Side-chain changes in a minibinder against an AMMECR1 domain-containing protein

The target is an AMMECR1 domain-containing protein from Bilateria, and the sequence used may be one domain of it. Its site is a group of β-strands, one with backbone available for pairing, flanked by loops and helices that carry polar and hydrophobic side chains.

Target sequence: MATGCCGVKRQKVSAPSDRNDRSDRCEKGDRCSHPNHDHRPSTSSGCGDPQRALQPKMNGYHHAYSGGGHGHNSHSGHQNNSNHRIVCAEMCFFCFDVLYRHFHMLNGEPPRVPTFTDAPFPLFVTWKIGKDKRLRGCIGTFTALNLHDGLREYAISSAFKDSRFPPVNKEEISRMSCSVSLLRHFEEARDYEDWEVGVHGIRIEFYNEKGQKKTATYLPEVASEQNWNKEQTIDSLLRKGGYKTPITNDFRKTIRVTRYQSEKISVHFSDYADHFRQNGRV

Starting 90-residue minibinder: RRATVHIPAGDLTFTFTASDTGLEAVVFRGDELPFLALSWPYIRGSPEVPEVLDDATEFAADIVMDDAPPEERRDFARDLRRELEDLVRQ

This is the structural model for those sequences.
């Protein structure tokens, strides 16, 4: 006789641990997303690496940010279109260098100022490992953060604080790849269907049954990886945001939808090691 | 001013970020992409903050403790609520 109780698989969430240390402060800035768009079908490792054009003009402590007012970034000097990509391989090299400093006990002082922009963006750092590029950690935030501190903090968070995985250990790093994703091009959609599956993430704002305003967000890859259409995606997001009443078409027309895109770049450790050896720093 | 805490819960990680204008949670589960975020607006110090913390705590408990015994759910919620109070006070 079976007493089957439960196969219920409560994910074996172990209770929050023993309150080990829940520090926090700035060291834990945070955030990582995983907007693995299509950037990577299967990169052959080591090949194609985007680091080349960004041989930086290491500006030392000079801030190369373009404060409002003037918009010059450093470097390559080619802005041929208005949709210039912001992501660059140096961002990933910077994240690898953050891990290197962490493992060699050099994280007392911040590294030198990178040459890429310090403008604020929502951001995610993703680590993958092995020839099959398995997910190894990914943490990020929808809060726009200045990139230099944000990438530093999330490189650490994604490697060590993603509880889906053990903390990265030093021997794994040489088999890893880093991706940086920035969320950009936020636009108000005309209605709940004015976005494209596979291209846009969405953020919804709605009022629940008690009249409280709620906001919930899915990353761009979610609908396509779940094989959802737009209505299924919206309804799922409403449920996750706490809407508990049957969802009618009239209600869907009342929600406010913002669509956005993810811009991503990835490099393998071998590209970082080559860059570091040639330039002496990242 | 912004402060962040990462709350482990089995194969989940929640990242909570508090600022002067609101609280954000991002959820990561299993080997899936990070997929869901919620946010709760408030003004730091305003009377609505306790309700925001209650809502955020319930959100996390619904994900993590859906089938757990009531007492385990209550303990999780109490501990998380305290963490979020500390976070907002930073």

All structures and outcomes here are computed predictions, and none has been measured experimentally.

In the starting model, the binder's fourth strand pairs with the target, with backbone hydrogen bonds from A37 and S39 to target T217 and T215. The third strand lies against target T141 and F142, and the loop between these strands reaches target R164. In the first helix, binder D55 forms a salt bridge with target K214. Each design changes the binder and is compared with the baseline, meaning the best design so far.

A9Y, in the first strand, ranks about the same as the start. The alanine only grazes target S163, and the larger tyrosine finds no lasting partner. The binder shifts and its P34 meets target L219, with no net benefit, so the change is not kept.

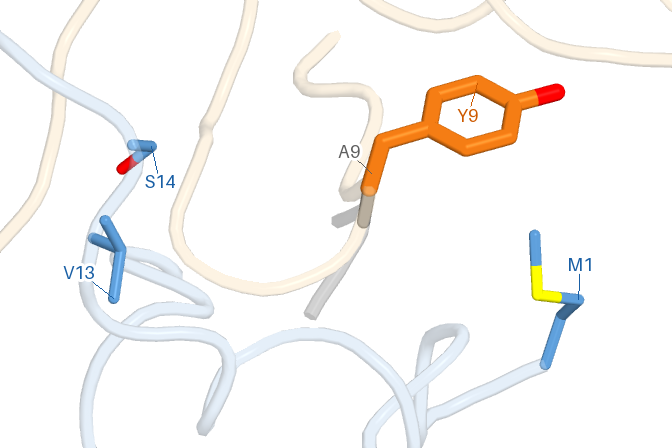
A9Y is shown with the old side chain in gray, the new one in orange, and target M1, V13 and S14 in blue. In every panel, a dashed line is a polar contact in that particular model; some don't hold up in repeat predictions, and the text doesn't count them.

L38S, in the fourth strand, underperforms by a wide margin in silico. Leucine rests against target A216, between the two binder residues that pair with the target backbone, whereas the serine design cannot be placed reliably. A small polar side chain probably removes hydrophobic support for that pairing. L38 stays.

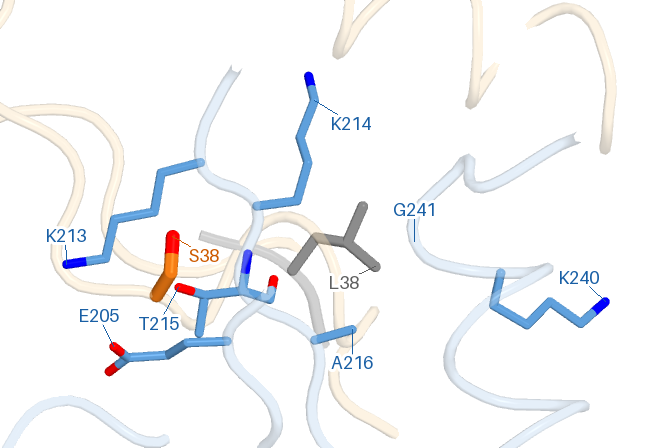
L38S is overlaid on the baseline pose, near target K214, T215, A216 and K240.

F35R, in the same strand, leaves the ranking essentially unchanged. Phenylalanine lightly brushes target T217 to L219 and V222. In a shifted pose, arginine makes a backbone hydrogen bond with target L219, lies against V222 and forms a salt bridge with E225. The cost of desolvating the charges may offset these contacts, and the start remains the baseline.

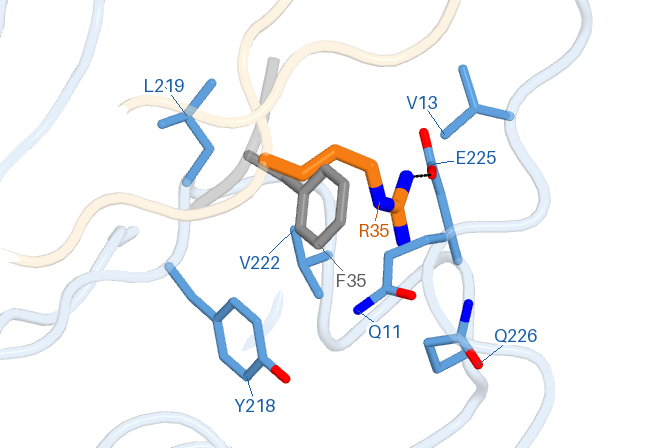
F35R is shown with target Y218, L219, V222 and E225.

H6Q, in the first strand, ranks better and becomes the baseline. Histidine hydrogen-bonds to target S157 and leans on K161, while glutamine bonds to both the side chain and backbone of target S163. Its flexible, neutral amide may fit this polar loop more easily than a ring does. The pose also moves: binder F35 gains a backbone bond with target L219, binder T13 trades target S163 for R164, and binder F28 leaves target F124 and I139. The benefit may therefore be spread across the interface.

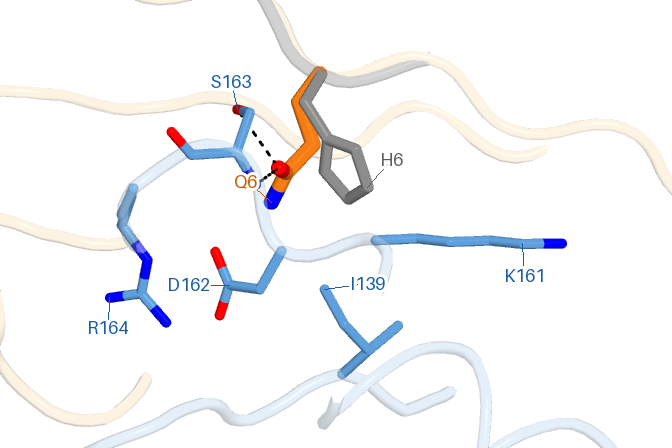
H6Q is shown with the old binder overlaid on the new pose, beside target K161, D162, S163 and R164.

E32R, in the loop before the fourth strand, ranks level with the baseline and is set aside. The glutamate residue has a backbone hydrogen bond with target R164, while arginine, in a shifted pose, only skims target L135 and R164. Tolerance of the reversal suggests that a negative charge is not needed here.

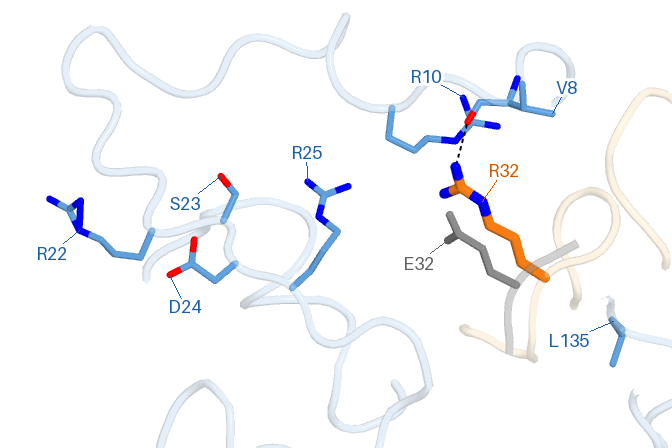
E32R is shown with target R10, R22, D24 and L135.

F28A, in the third strand, outperforms the baseline in silico and is carried forward with H6Q. The phenylalanine ring lies against target R164, which alanine hardly reaches, and binder V26 loses its contact with target F142 as the pose adjusts. Lost contacts do not explain a gain, though removing bulk may let the binder settle more comfortably beside target R164.

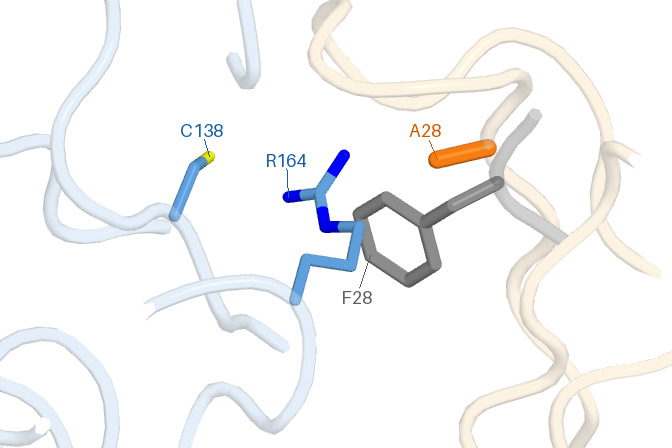
F28A is shown with target C138 and R164.

T17V, in the second strand, makes no appreciable difference to the ranking and is not kept. It swaps a hydroxyl for a methyl group, and although the pose shifts, neither residue holds a persistent contact with the target.

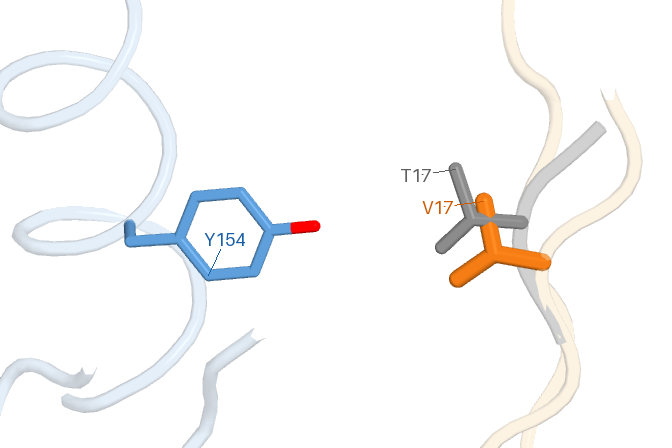
T17V is shown with target Y154.

Q6T ranks on a par with the baseline. Glutamine touches target S163 and hydrogen-bonds to it. Threonine, in a different pose, still touches that serine but bonds to the backbone of target K161. The shorter polar side chain appears to be a workable alternative, but Q6 stays.

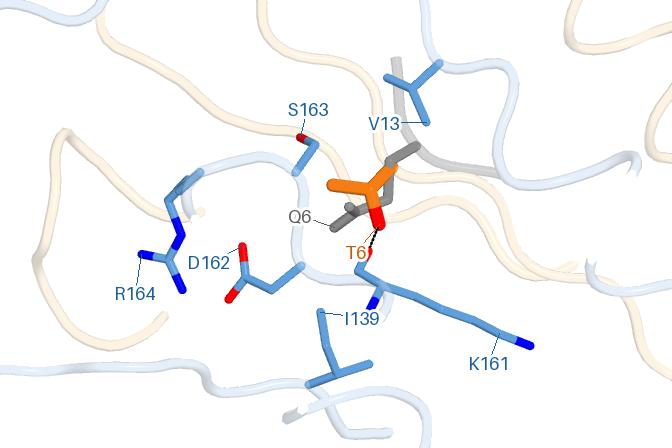
Q6T is shown with target K161, D162, S163 and R164.

D75F, in the second helix, neither outperforms nor underperforms in silico. The pose shifts, but neither the acid nor the aromatic ring engages the target steadily, which probably explains why so large a chemical change matters so little. D75 is retained.

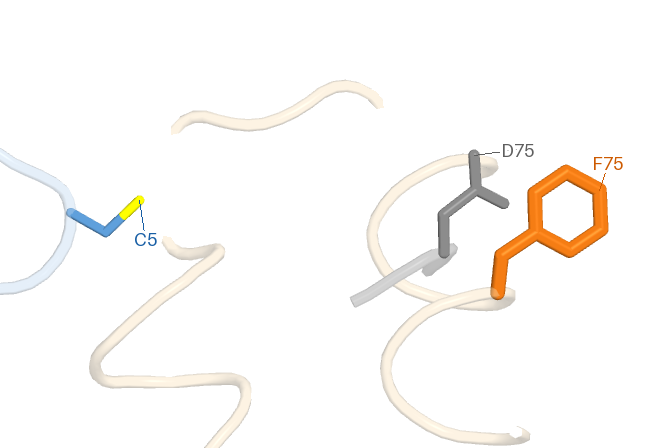
D75F is shown with target C5.

With T17I, the design ranks about the same. Unlike threonine, the larger isoleucine reaches target T141, and the shifted pose adds a salt bridge from binder R2 to target E153. These extra contacts bring no evident advantage, and the baseline stands.

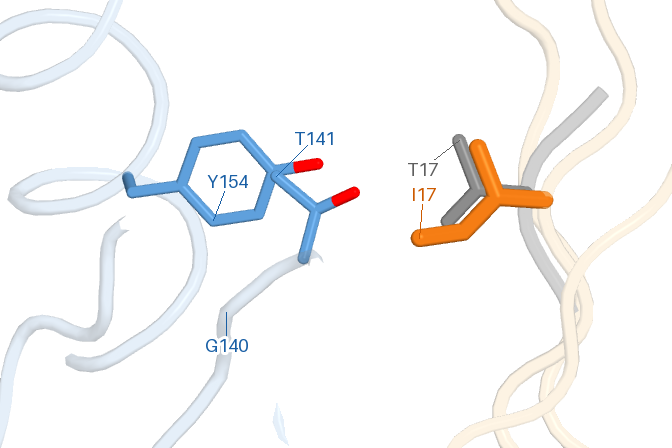
T17I is shown with target G140, T141 and Y154.

F35P/D75E ranks far worse and is dropped. In the baseline, binder F35 shares a backbone hydrogen bond with target L219 and binder D75 has no stable partner; with both changed, no dependable pose emerges. Proline is the likelier cause, since it lacks a backbone NH and fits poorly in a paired strand, but neither change is tested alone.

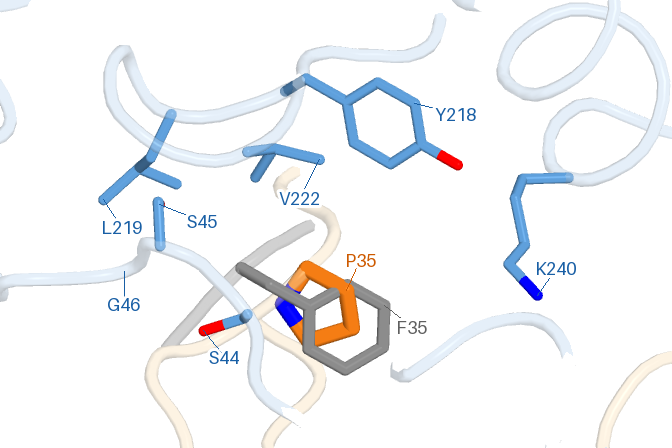
F35P is overlaid on the baseline pose, near target Y218, L219, V222 and K240.

F35Q matches the baseline in silico and is not adopted. Although the pose differs, glutamine preserves the backbone bond with target L219 and adds contact with V222. Together with the arginine design, this suggests that position 35 contributes more through its backbone than through an aromatic ring.

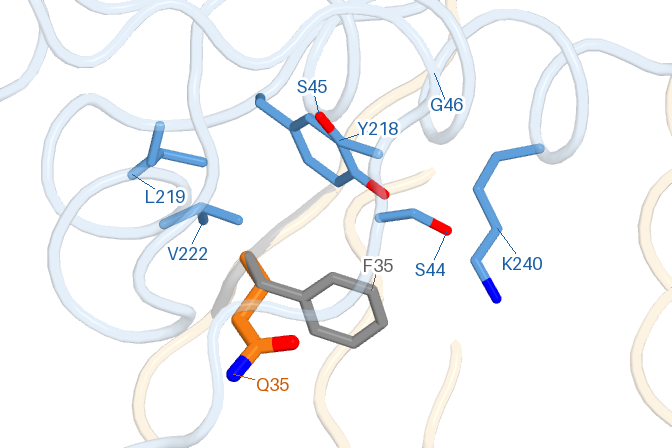
F35Q is shown with target Y218, L219, V222 and K240.

E32R/F59I ranks better, and both changes enter the baseline. Binder residue 32 keeps its backbone hydrogen bond with target R164. In the first helix, F59 grazes target K240, whereas I59 lightly touches target K214, K240 and G241. The pose shifts, and binder I63 comes to rest against target K240, so the smaller side chain may let the helix sit closer along that lysine. E32R alone was neutral on an earlier baseline, which points toward F59I, but a joint effect cannot be excluded.

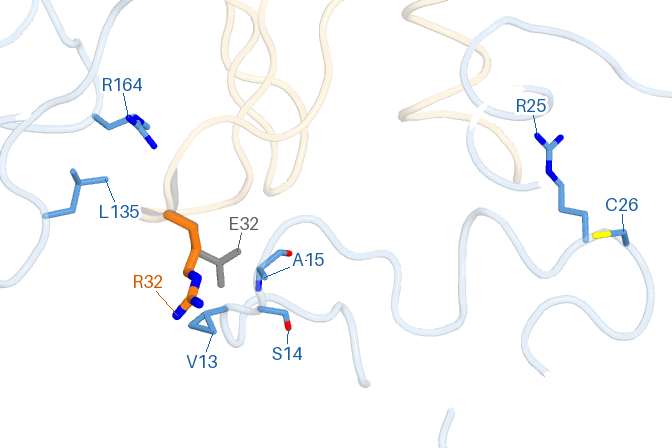
E32R is shown with target R25, L135 and R164.

Q6T, made on this baseline, ranks about level with it, so glutamine stays. Threonine keeps contact with target S163 but gives up the hydrogen bonds to it and the contact with target D162. As the pose moves, binder T15 meets target I139 and binder E58 forms a salt bridge with target K244, which may compensate. Glutamine's hydrogen bonds thus seem replaceable.

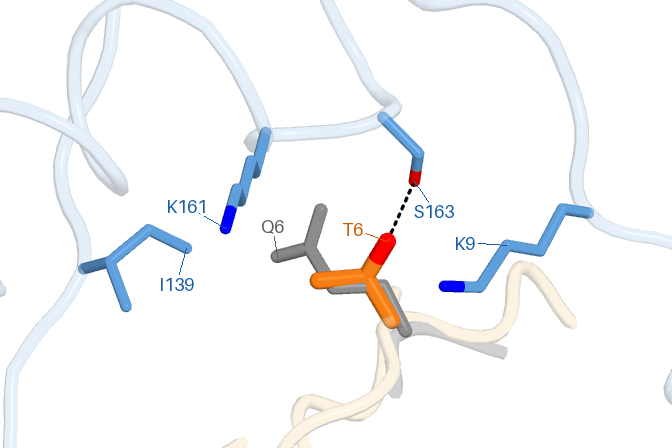
Q6T is shown with the old binder overlaid on the new pose, beside target I139, K161 and S163.

A28E underperforms in silico and is not kept. Where alanine scarcely reaches target R164, glutamate lies against it and forms a salt bridge, and binder R2 gains another with target E153. However, the pose shifts, and packing is lost between binder Q6 and target D162 and S163, and between binder T13 and target R164. Since phenylalanine also ranks below alanine here, small size seems to matter more than complementary charge.

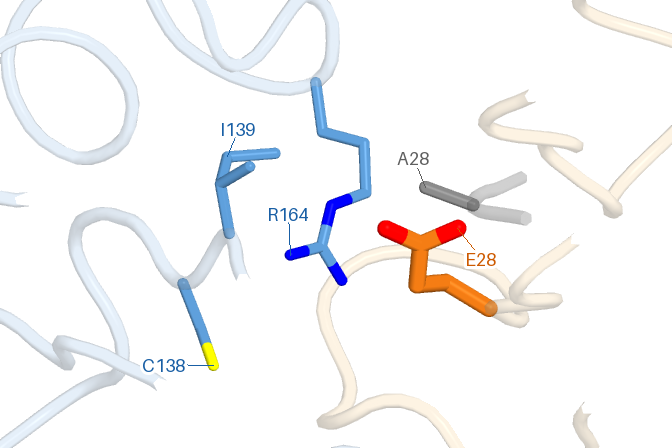
A28E is shown with target C138, I139 and R164.

The best design overall is H6Q/F28A/E32R/F59I. It ranks far better than the start, and its interface is predicted with confidence.

Final sequence: RRATVQIPAGDLTFTFTASDTGLEAVVARGDRLPFLALSWPYIRGSPEVPEVLDDATEIAADIVMDDAPPEERRDFARDLRRELEDLVRQ

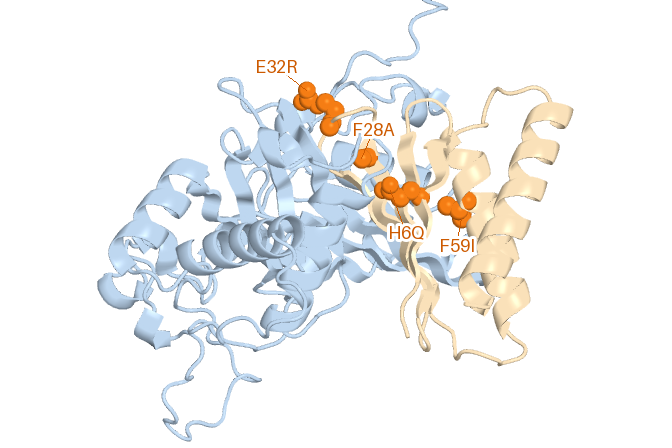
The final complex is shown with the target in pale blue, the binder in pale orange, and the side chains that differ from the start as orange spheres.

The predictions favor a binder that pairs a strand with the target, with backbone bonds from binder positions 35 and 37 to target L219 and T217. Hydrophobic side chains accompany the pairing: binder L38 on target A216, and binder L36 on target Y218 and K240. Position 35 accepts phenylalanine, arginine or glutamine. Beside the target's S163 and R164 loop, the models prefer a neutral polar residue such as glutamine or threonine at binder position 6, and a small one at 28. They also favor isoleucine at 59 together with arginine at 32. Other modelled contacts, not tested by any change, include binder E24 with target T141 and F142, binder L33 and P34 on target C138, and salt bridges from binder D55 and D62 to target K214 and K244.

The predictions argue against serine at binder position 38, a bulky or acidic residue at 28, and probably proline at 35. Larger hydrophobic side chains at 9, 17 and 75 offer no computed advantage, and an added salt bridge does not by itself mean stronger predicted binding.